The surface that this antibody Fv covers on its target, a primate CUB domain-containing protein, is a stretch of β-strands and adjoining loops where aromatic side chains lie among charged ones.

Target sequence: MRLSRAFAWPLLCSIATTVKAPFATAPSDCGGHYTDEYGRIFNYAGPKTECVWIIELNPGEIVTVAIPDLKGFACGKEYVEVLDGPPGSESLDRICKAFSTFYYSSSNIITIKYSREPSHPPTFFEIYYFVDAWSTH

Starting Fv sequence: VH: QVQLVQSGAEVKKPGASVKVSCKASGYTSNIKIIEWVRQAPRQGLEWMGEILLDYPAPRLNQKFKDRVTMTRDTSTSTVYMELSSLRSEDTAVYYCARKEVYGGLDYWGQGTLVTVSS VL: DIVMTQTPLSLSVTPGQPASISCRSSQSLYVANDVNLLYWYLHKPGQPPQLLIYEGSNRASGVPDRFSGSGSGTDFTLKISRVEAEDVGVYYCMQYLQYPVTFGGGTKVEIK

Folding the sequences together gives this model.
């Protein structure tokens, strides 16, 4: 929450629903919790070998995740996994390659995991997420 | 071989709106991110926002608040930037550019001069 | 917002001599694997901006090898080993780590 939602507090609340600053996540974080309508997730560059990013939008909203490319990923040594819900939920896919690949949640939460062998350095990636334009399904 | 072709120059009065188009061609694949950047006379480059050609999820510079709208038409490979409530300070050349995901803004449109004067 | 500070504001160079432009960001731009989300552009008179360097140190396609980018974290340098007449224009650094995307103030390069 430094962050905030321009369009989301009750608001009447002050919630002031009204305005949410655009947000970007610190690239050095091994995971995080994302509530903005859209964003980018970069891989962690530090010593941890497993990172978890949770995207949680407003109830009723659907999350779209876009993975443009997993350039340079070493299959067998690292992967990204997309879960339909909070950590522990059903896996939508577990990948080490991607080319303009999209995933859609069934609810307002999607989880992205990165895992690597301890001896393999983290590979840089950008993953995008958005509130789904077709929320009414 | 990517090309970005923008709509022509415009002259507007304060309080009006302008909608600039940017037609993309020569794309072969990947998520297509289009950036909008402007340059006012004797000033530097200023980022206005971005939109994906294939998905309507714009990210806008909060400096413009509700004055800027970005849309796209995937059937014509065209994106649009609309700036409303124009002020003389909005006089600038407006550029669209492709952002390569693991690269920079490698292809730029020719620019669209928007002049706001009374 | 990440503030990008370029120095010098202008540079007058004898043809064939080197030039060096500094860019400092208010926050580290490093992400992973020697990747910094820092970019260099040249804006020549009468043309749209042109990408020179992406992700800190990589030359864009078609950019002569006399251009090189270096640095990491908050301090970055663009070097031109031998300035030519076609290199005249305003050079900008840009960060793409955080929204809003921000540019440096520009460095004007002229030939003496």
């Amino acid at each position: 929450m430094r962050l905030s939602r321009a369009f989301a507090w009750p608001l009447l609340c002050s919630i002031a629903t009204t305005v949410k600053a655009p947000f970007a996540t610190a690239p050095s974080d091994c995971g995080g919790h994302y509530t903005d309508e859209y964003g980018r997730i970069f891989n962690y560059a530090g010593p941890k070998t497993e990172c978890v990013w949770i995207i949680e939008l407003n109830p009723g909203e659907i999350v779209t995740v876009a993975i443009p490319d997993l350039k340079g990923f070493a299959c067998g040594k690292e992967y990204v996994e997309v879960l339909d819900g909070p950590p522990g939920s059903e896996s939508l896919d577990r990948i080490c390659k991607a080319f303009s690949t999209f995933y859609y949640s069934s609810s307002n939460i999607i989880t992205i995991k990165y895992s690597r062998e301890p001896s393999h350095p983290p590979t840089f990636f950008e993953i995008y997420y958005f509130v789904d334009a077709w929320s009414t399904h | 071989q990517v090309q970005l072709v923008q709509s022509g120059a415009e002259v507007k009065k304060p309080g009006a709106s302008v909608k600039v188009s940017c037609k993309a061609s020569g794309y072969t694949s990947n998520i297509k991110i289009i950036e909008w950047v402007r340059q006012a006379p004797r000033q530097g480059l200023e980022w206005m926002g971005e939109i994906l050609l294939d998905y309507p999820a714009p990210r806008l510079n909060q400096k413009f608040k509700d004055r800027v709208t970005m849309t796209r038409d995937t059937s014509t490979s065209t994106v649009y930037m609309e700036l409303s409530s124009l002020r003389s300070e909005d006089t600038a050349v407006y550029y669209c550019a492709r952002k390569e995901v693991y690269g920079g803004l490698d292809y730029w449109g020719q620019g669209t001069l928007v002049t706001v004067s009374s | 917002d990440i503030v990008m500070t370029q120095t010098p504001l202008s540079l007058s160079v004898t043809p064939g001599q080197p030039a060096s432009i500094s860019c400092r960001s208010s926050q580290s731009l490093y992400v992973a694997n020697d990747v910094n989300l820092l970019y260099w552009y040249l804006h020549k008179p009468g043309q749209p901006p042109q990408l020179l360097i992406y992700e800190g140190s990589n030359r864009a396609s078609g950019v002569p090898d006399r251009f090189s980018g270096s640095g990491s974290g908050t301090d970055f340098t663009l070097k031109i080993s031998r300035v030519e007449a076609e290199d005249v224009g305003v050079y900008y650094c840009m960060q793409y780590l955080q929204y809003p995307v921000t540019f440096g103030g520009g460095t004007k390069v002229e030939i003496k």

Binder residues carry HC or LC for the heavy or light chain, and residues without a prefix belong to the target. Numbering runs sequentially along each chain. All structures and binding outcomes here are computed, with no experiment behind them. Each mutant is compared with the parent sequence, the best design up to that point.

How does binding shift, if at all, with LC Y96I? It is predicted to shift sharply downward. In CDR-L3, the tyrosine rests against R40 and hydrogen-bonds to it through the backbone. The mutant cannot be placed on the target with confidence, but a shorter, β-branched isoleucine plausibly supports this arrangement less well than a flat ring.

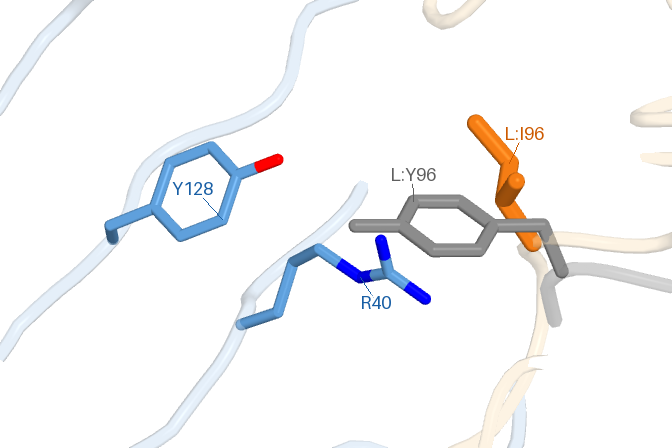
LC Y96I is shown with the old side chain in gray, the new one in orange, and target residues R40 and Y128 in blue. Throughout, dashed lines are the polar contacts of just the one model drawn; only those that persist from model to model count as bonds in the text.

Does the LC E55I mutant hold on to the target more tightly? Seemingly not; its predicted grip loosens greatly. This CDR-L2 glutamate only grazes F124, and the mutant has no reliable binding geometry. So slight a contact does not explain so large a loss.

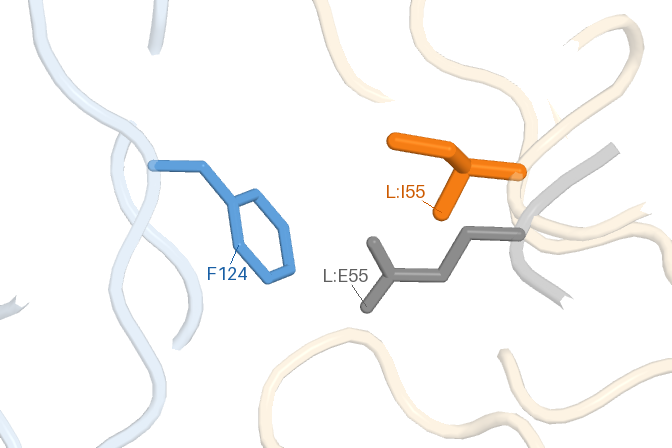
LC E55I is shown beside target residue F124.

In the computational model, does LC Y99Q tighten or loosen the complex? It loosens the complex. The CDR-L3 tyrosine both lies against R40 and hydrogen-bonds to it, while the mutant's placement is uncertain. Glutamine can also form hydrogen bonds, so the loss suggests that the ring's reach and flat surface matter.

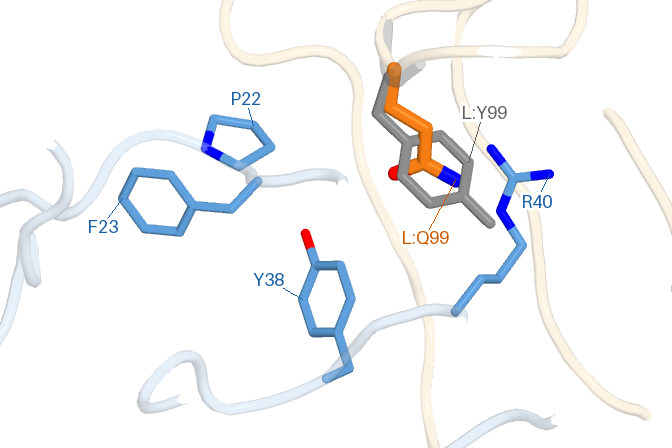
LC Y99Q is laid onto the parent's pose, with target residues P22, F23, Y38 and R40.

How would you describe the impact of HC V101T on binding? Negligible, according to the prediction. The CDR-H3 valine touches P68 and E126. Threonine, similar in shape but more polar, keeps only P68, while the Fv shifts and HC N30 gains a backbone hydrogen bond to S100. Loss and gain may cancel, and the parent sequence keeps valine.

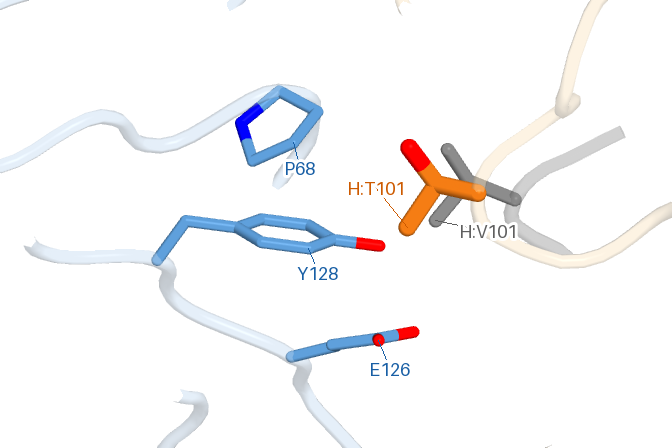
HC V101T is shown with target residues P68, E126 and Y128.

What would you predict for target engagement with LC Y99N? Much weaker engagement is expected. Tyrosine's packing and hydrogen bond with R40 give way to a complex too uncertain to interpret. Asparagine lacks the ring and is shorter even than glutamine, which may leave the arginine out of reach.

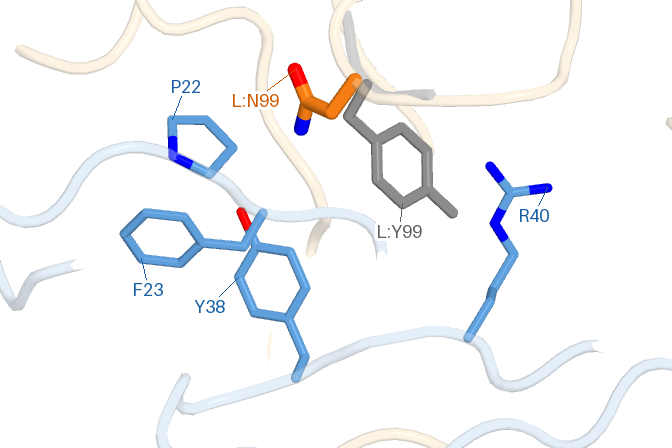
LC Y99N is overlaid on the parent's pose, near target residues P22, F23, Y38 and R40.

Which way, if any, does binding shift with HC P58K? It shifts upward in the model, and the change joins the parent sequence. Proline and lysine alike hardly reach Y38 from this CDR-H2 position. The gains come nearby: HC E50 hydrogen-bonds to Y38, HC L52 settles against the same ring, and HC R59 forms a salt bridge with D36. Removing proline's backbone constraint may let these neighbors fit better.

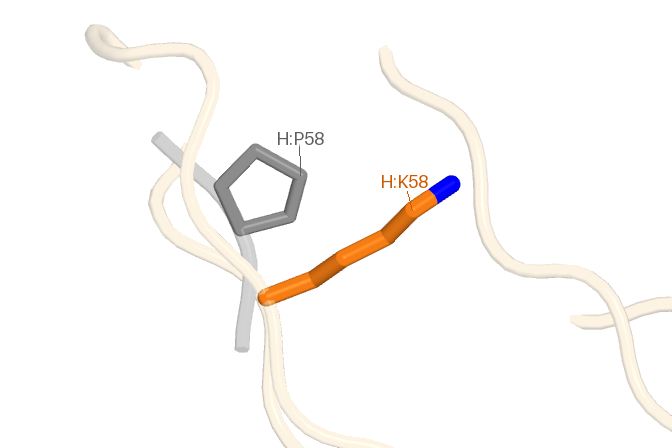
HC P58K is shown with no target residue close enough to be drawn.

Does the HC I31L mutant grip the target more firmly? Seemingly yes; its computed grip tightens, and the change is carried forward. In the current parent sequence, this CDR-H1 isoleucine contacts P68, whereas leucine lies against Y128 and F130. The two side chains are equal in size, but leucine branches farther from the backbone, which may suit the aromatic face of these strands.

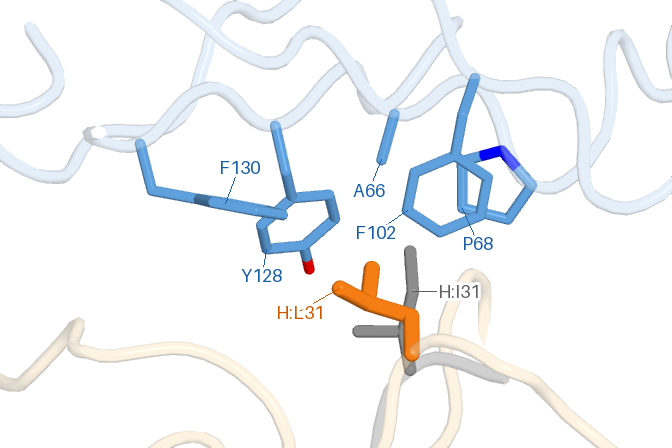
HC I31L is shown among target residues A66, P68, F102, Y128 and F130.

Is the modelled complex tighter or looser with LC Y99I? It is looser. Isoleucine gives up tyrosine's hold on R40 and finds no lasting contact of its own. HC K99 gains a hydrogen bond to Y128, but HC V101 leaves E126 and Y128, and HC R59 loses its salt bridge with D36 and sits near the like-charged R40. Hydrophobicity alone seems unable to replace the tyrosine.

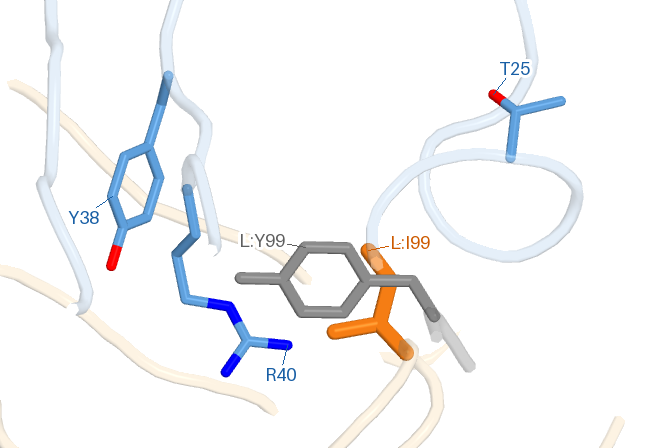
LC Y99I is shown with target residues T25, Y38 and R40.

What impact does LC Q98L have on binding? Most likely a negligible one, by the prediction. The CDR-L3 glutamine skims R40, while leucine rests on P27 in a target loop. That nonpolar contact apparently adds little, and the change is not kept.

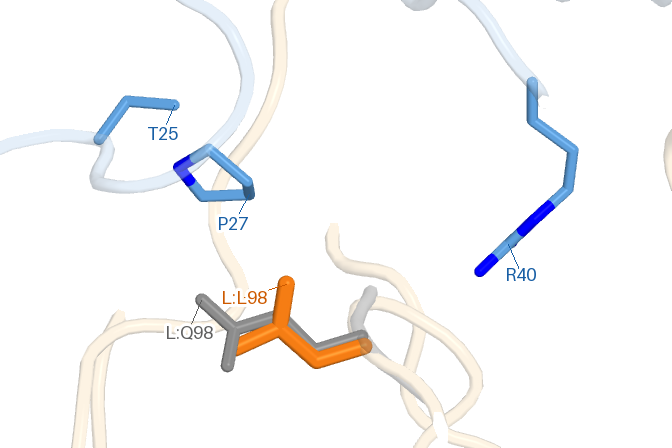
LC Q98L is shown with target residues T25, P27 and R40.

What consequence would you expect HC Y55D to have for target engagement? Weaker engagement is predicted. The CDR-H2 tyrosine spans F102 and F130, but aspartate reaches only F130. The Fv shifts, with HC S29 and HC N30 gaining hydrogen bonds to S100, HC L31 trading F130 for P68, and HC V101 losing E126 and Y128. A small, charged side chain probably covers the phenylalanines poorly.

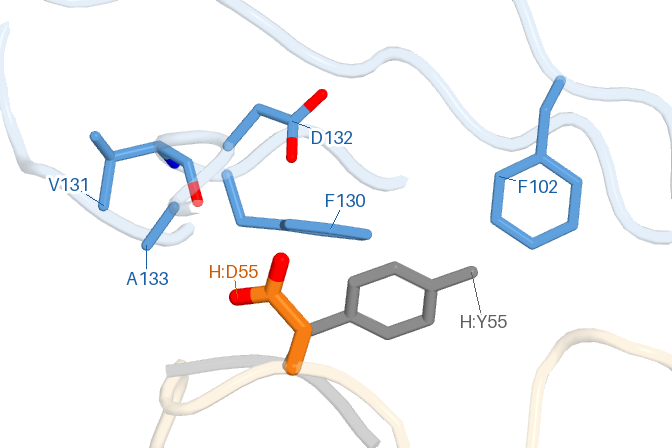
HC Y55D is shown with target residues F102, F130, V131, D132 and A133.

Can you tell how binding shifts, if at all, with HC Y55A? Predicted binding shifts downward. Alanine keeps tyrosine's contact with F130 but not with F102. HC L31 also loses F130, although LC Y99 picks up F23. Since a neutral replacement suffers as well as an acidic one, the missing ring is the likely common cause.

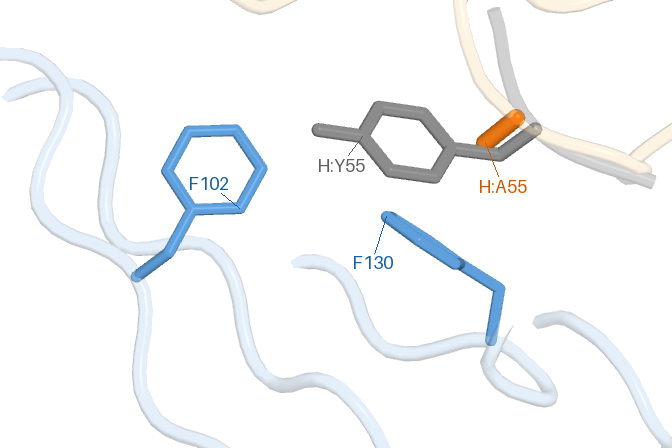
HC Y55A is shown beside target residues F102 and F130.

Does the LC V31A mutant hold the target more tightly? Seemingly not; its modelled grip stays similar. Both valine and alanine contact F124 from CDR-L1, and in the mutant LC Y30 also meets A45. A methyl group appears to be enough here, but the parent sequence retains valine.

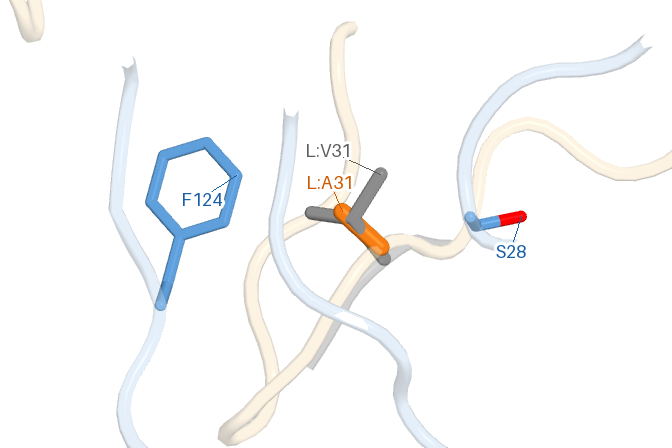
LC V31A is shown with target residues S28 and F124.

Does LC Y30L tighten or loosen the computed complex? It tightens the complex, and the change enters the parent sequence. The CDR-L1 tyrosine only brushes A45, and leucine is just as lightly engaged with S28 and A45. Nearby, however, LC A32 now nestles against N43 and forms a backbone-to-backbone hydrogen bond with it. Farther off, HC R59 adds packing against D36 and HC L31 loses F130. The smaller side chain may help indirectly, by letting its loop settle against the target.

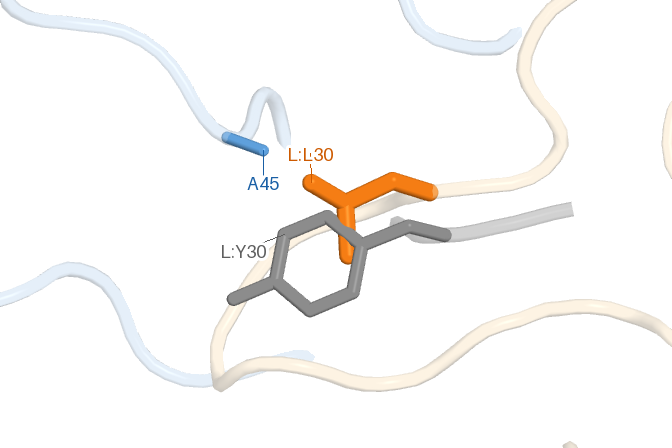
LC Y30L is shown beside target residue A45.

How would you describe the effect of HC L52Y on binding? Strongly negative, the model predicts. This CDR-H2 leucine fits against both Y38 and F130, and with tyrosine no dependable complex emerges. The larger, stiffer side chain probably crowds the space by those rings.

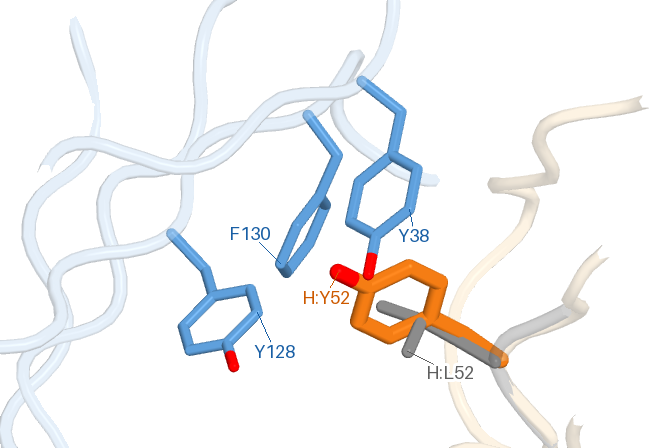
HC L52Y is laid onto the parent's pose, with target residues Y38, Y128 and F130.

What do you predict for target engagement when LC Y99Q is made in the current parent sequence? Much weaker engagement is computed. Glutamine makes only glancing contact with R40, where tyrosine packs and hydrogen-bonds. LC A32 also loses its hydrogen bond to N43 and its packing against N43 and P122. The drop is larger than for the same change in the starting Fv, perhaps because the present seating of CDR-L1 depends on a well-anchored CDR-L3.

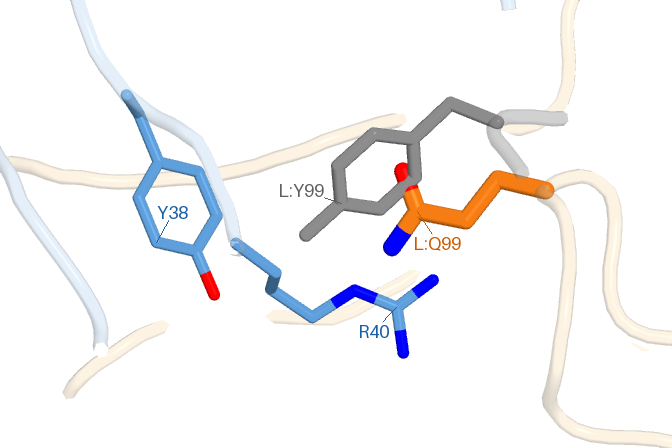
LC Y99Q is shown with target residues Y38 and R40.

The best design of the series combines HC P58K, HC I31L and LC Y30L. It is predicted to bind far better than the starting Fv, and its interface is modelled with confidence.

Final Fv sequence: VH: QVQLVQSGAEVKKPGASVKVSCKASGYTSNLKIIEWVRQAPRQGLEWMGEILLDYPAKRLNQKFKDRVTMTRDTSTSTVYMELSSLRSEDTAVYYCARKEVYGGLDYWGQGTLVTVSS VL: DIVMTQTPLSLSVTPGQPASISCRSSQSLLVANDVNLLYWYLHKPGQPPQLLIYEGSNRASGVPDRFSGSGSGTDFTLKISRVEAEDVGVYYCMQYLQYPVTFGGGTKVEIK

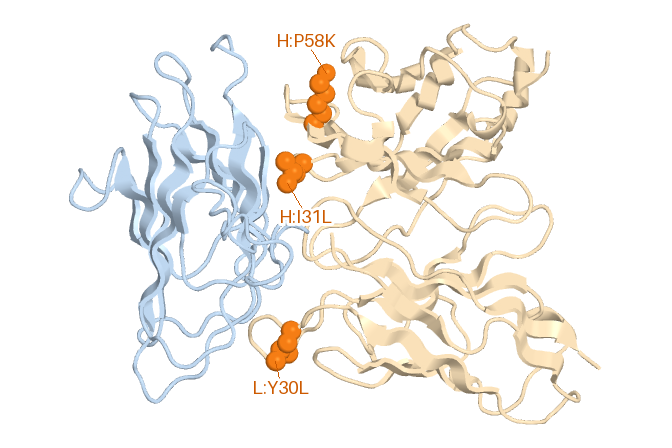
The whole final complex is shown with the target in pale blue, the binder in pale orange, and the side chains changed by HC I31L, HC P58K and LC Y30L as orange spheres.

On the target's aromatic strands, the predictions favor well-fitted hydrophobic side chains: leucine at HC 31 against Y128, leucine at HC 52 against Y38 and F130, and a tyrosine ring at HC 55 across F102 and F130. At R40 they favor tyrosine at both LC 96 and LC 99. At the margins they prefer lysine to proline at HC 58 and leucine to tyrosine at LC 30, apparently because neighboring residues then bond with D36, Y38 and N43. The final model also has HC K99 in a salt bridge with E126, HC Y102 hydrogen-bonded to the backbone of D69 and E126, and CDR-L1 gathered around F124, though no mutant isolates the worth of these contacts.

HC V101T, LC Q98L and LC V31A make little predicted difference. The changes to avoid, according to the predictions, are isoleucine at LC 55 or LC 96, a bulky ring at HC 52, a small side chain at HC 55, and an amide or aliphatic substitute for the tyrosine at LC 99.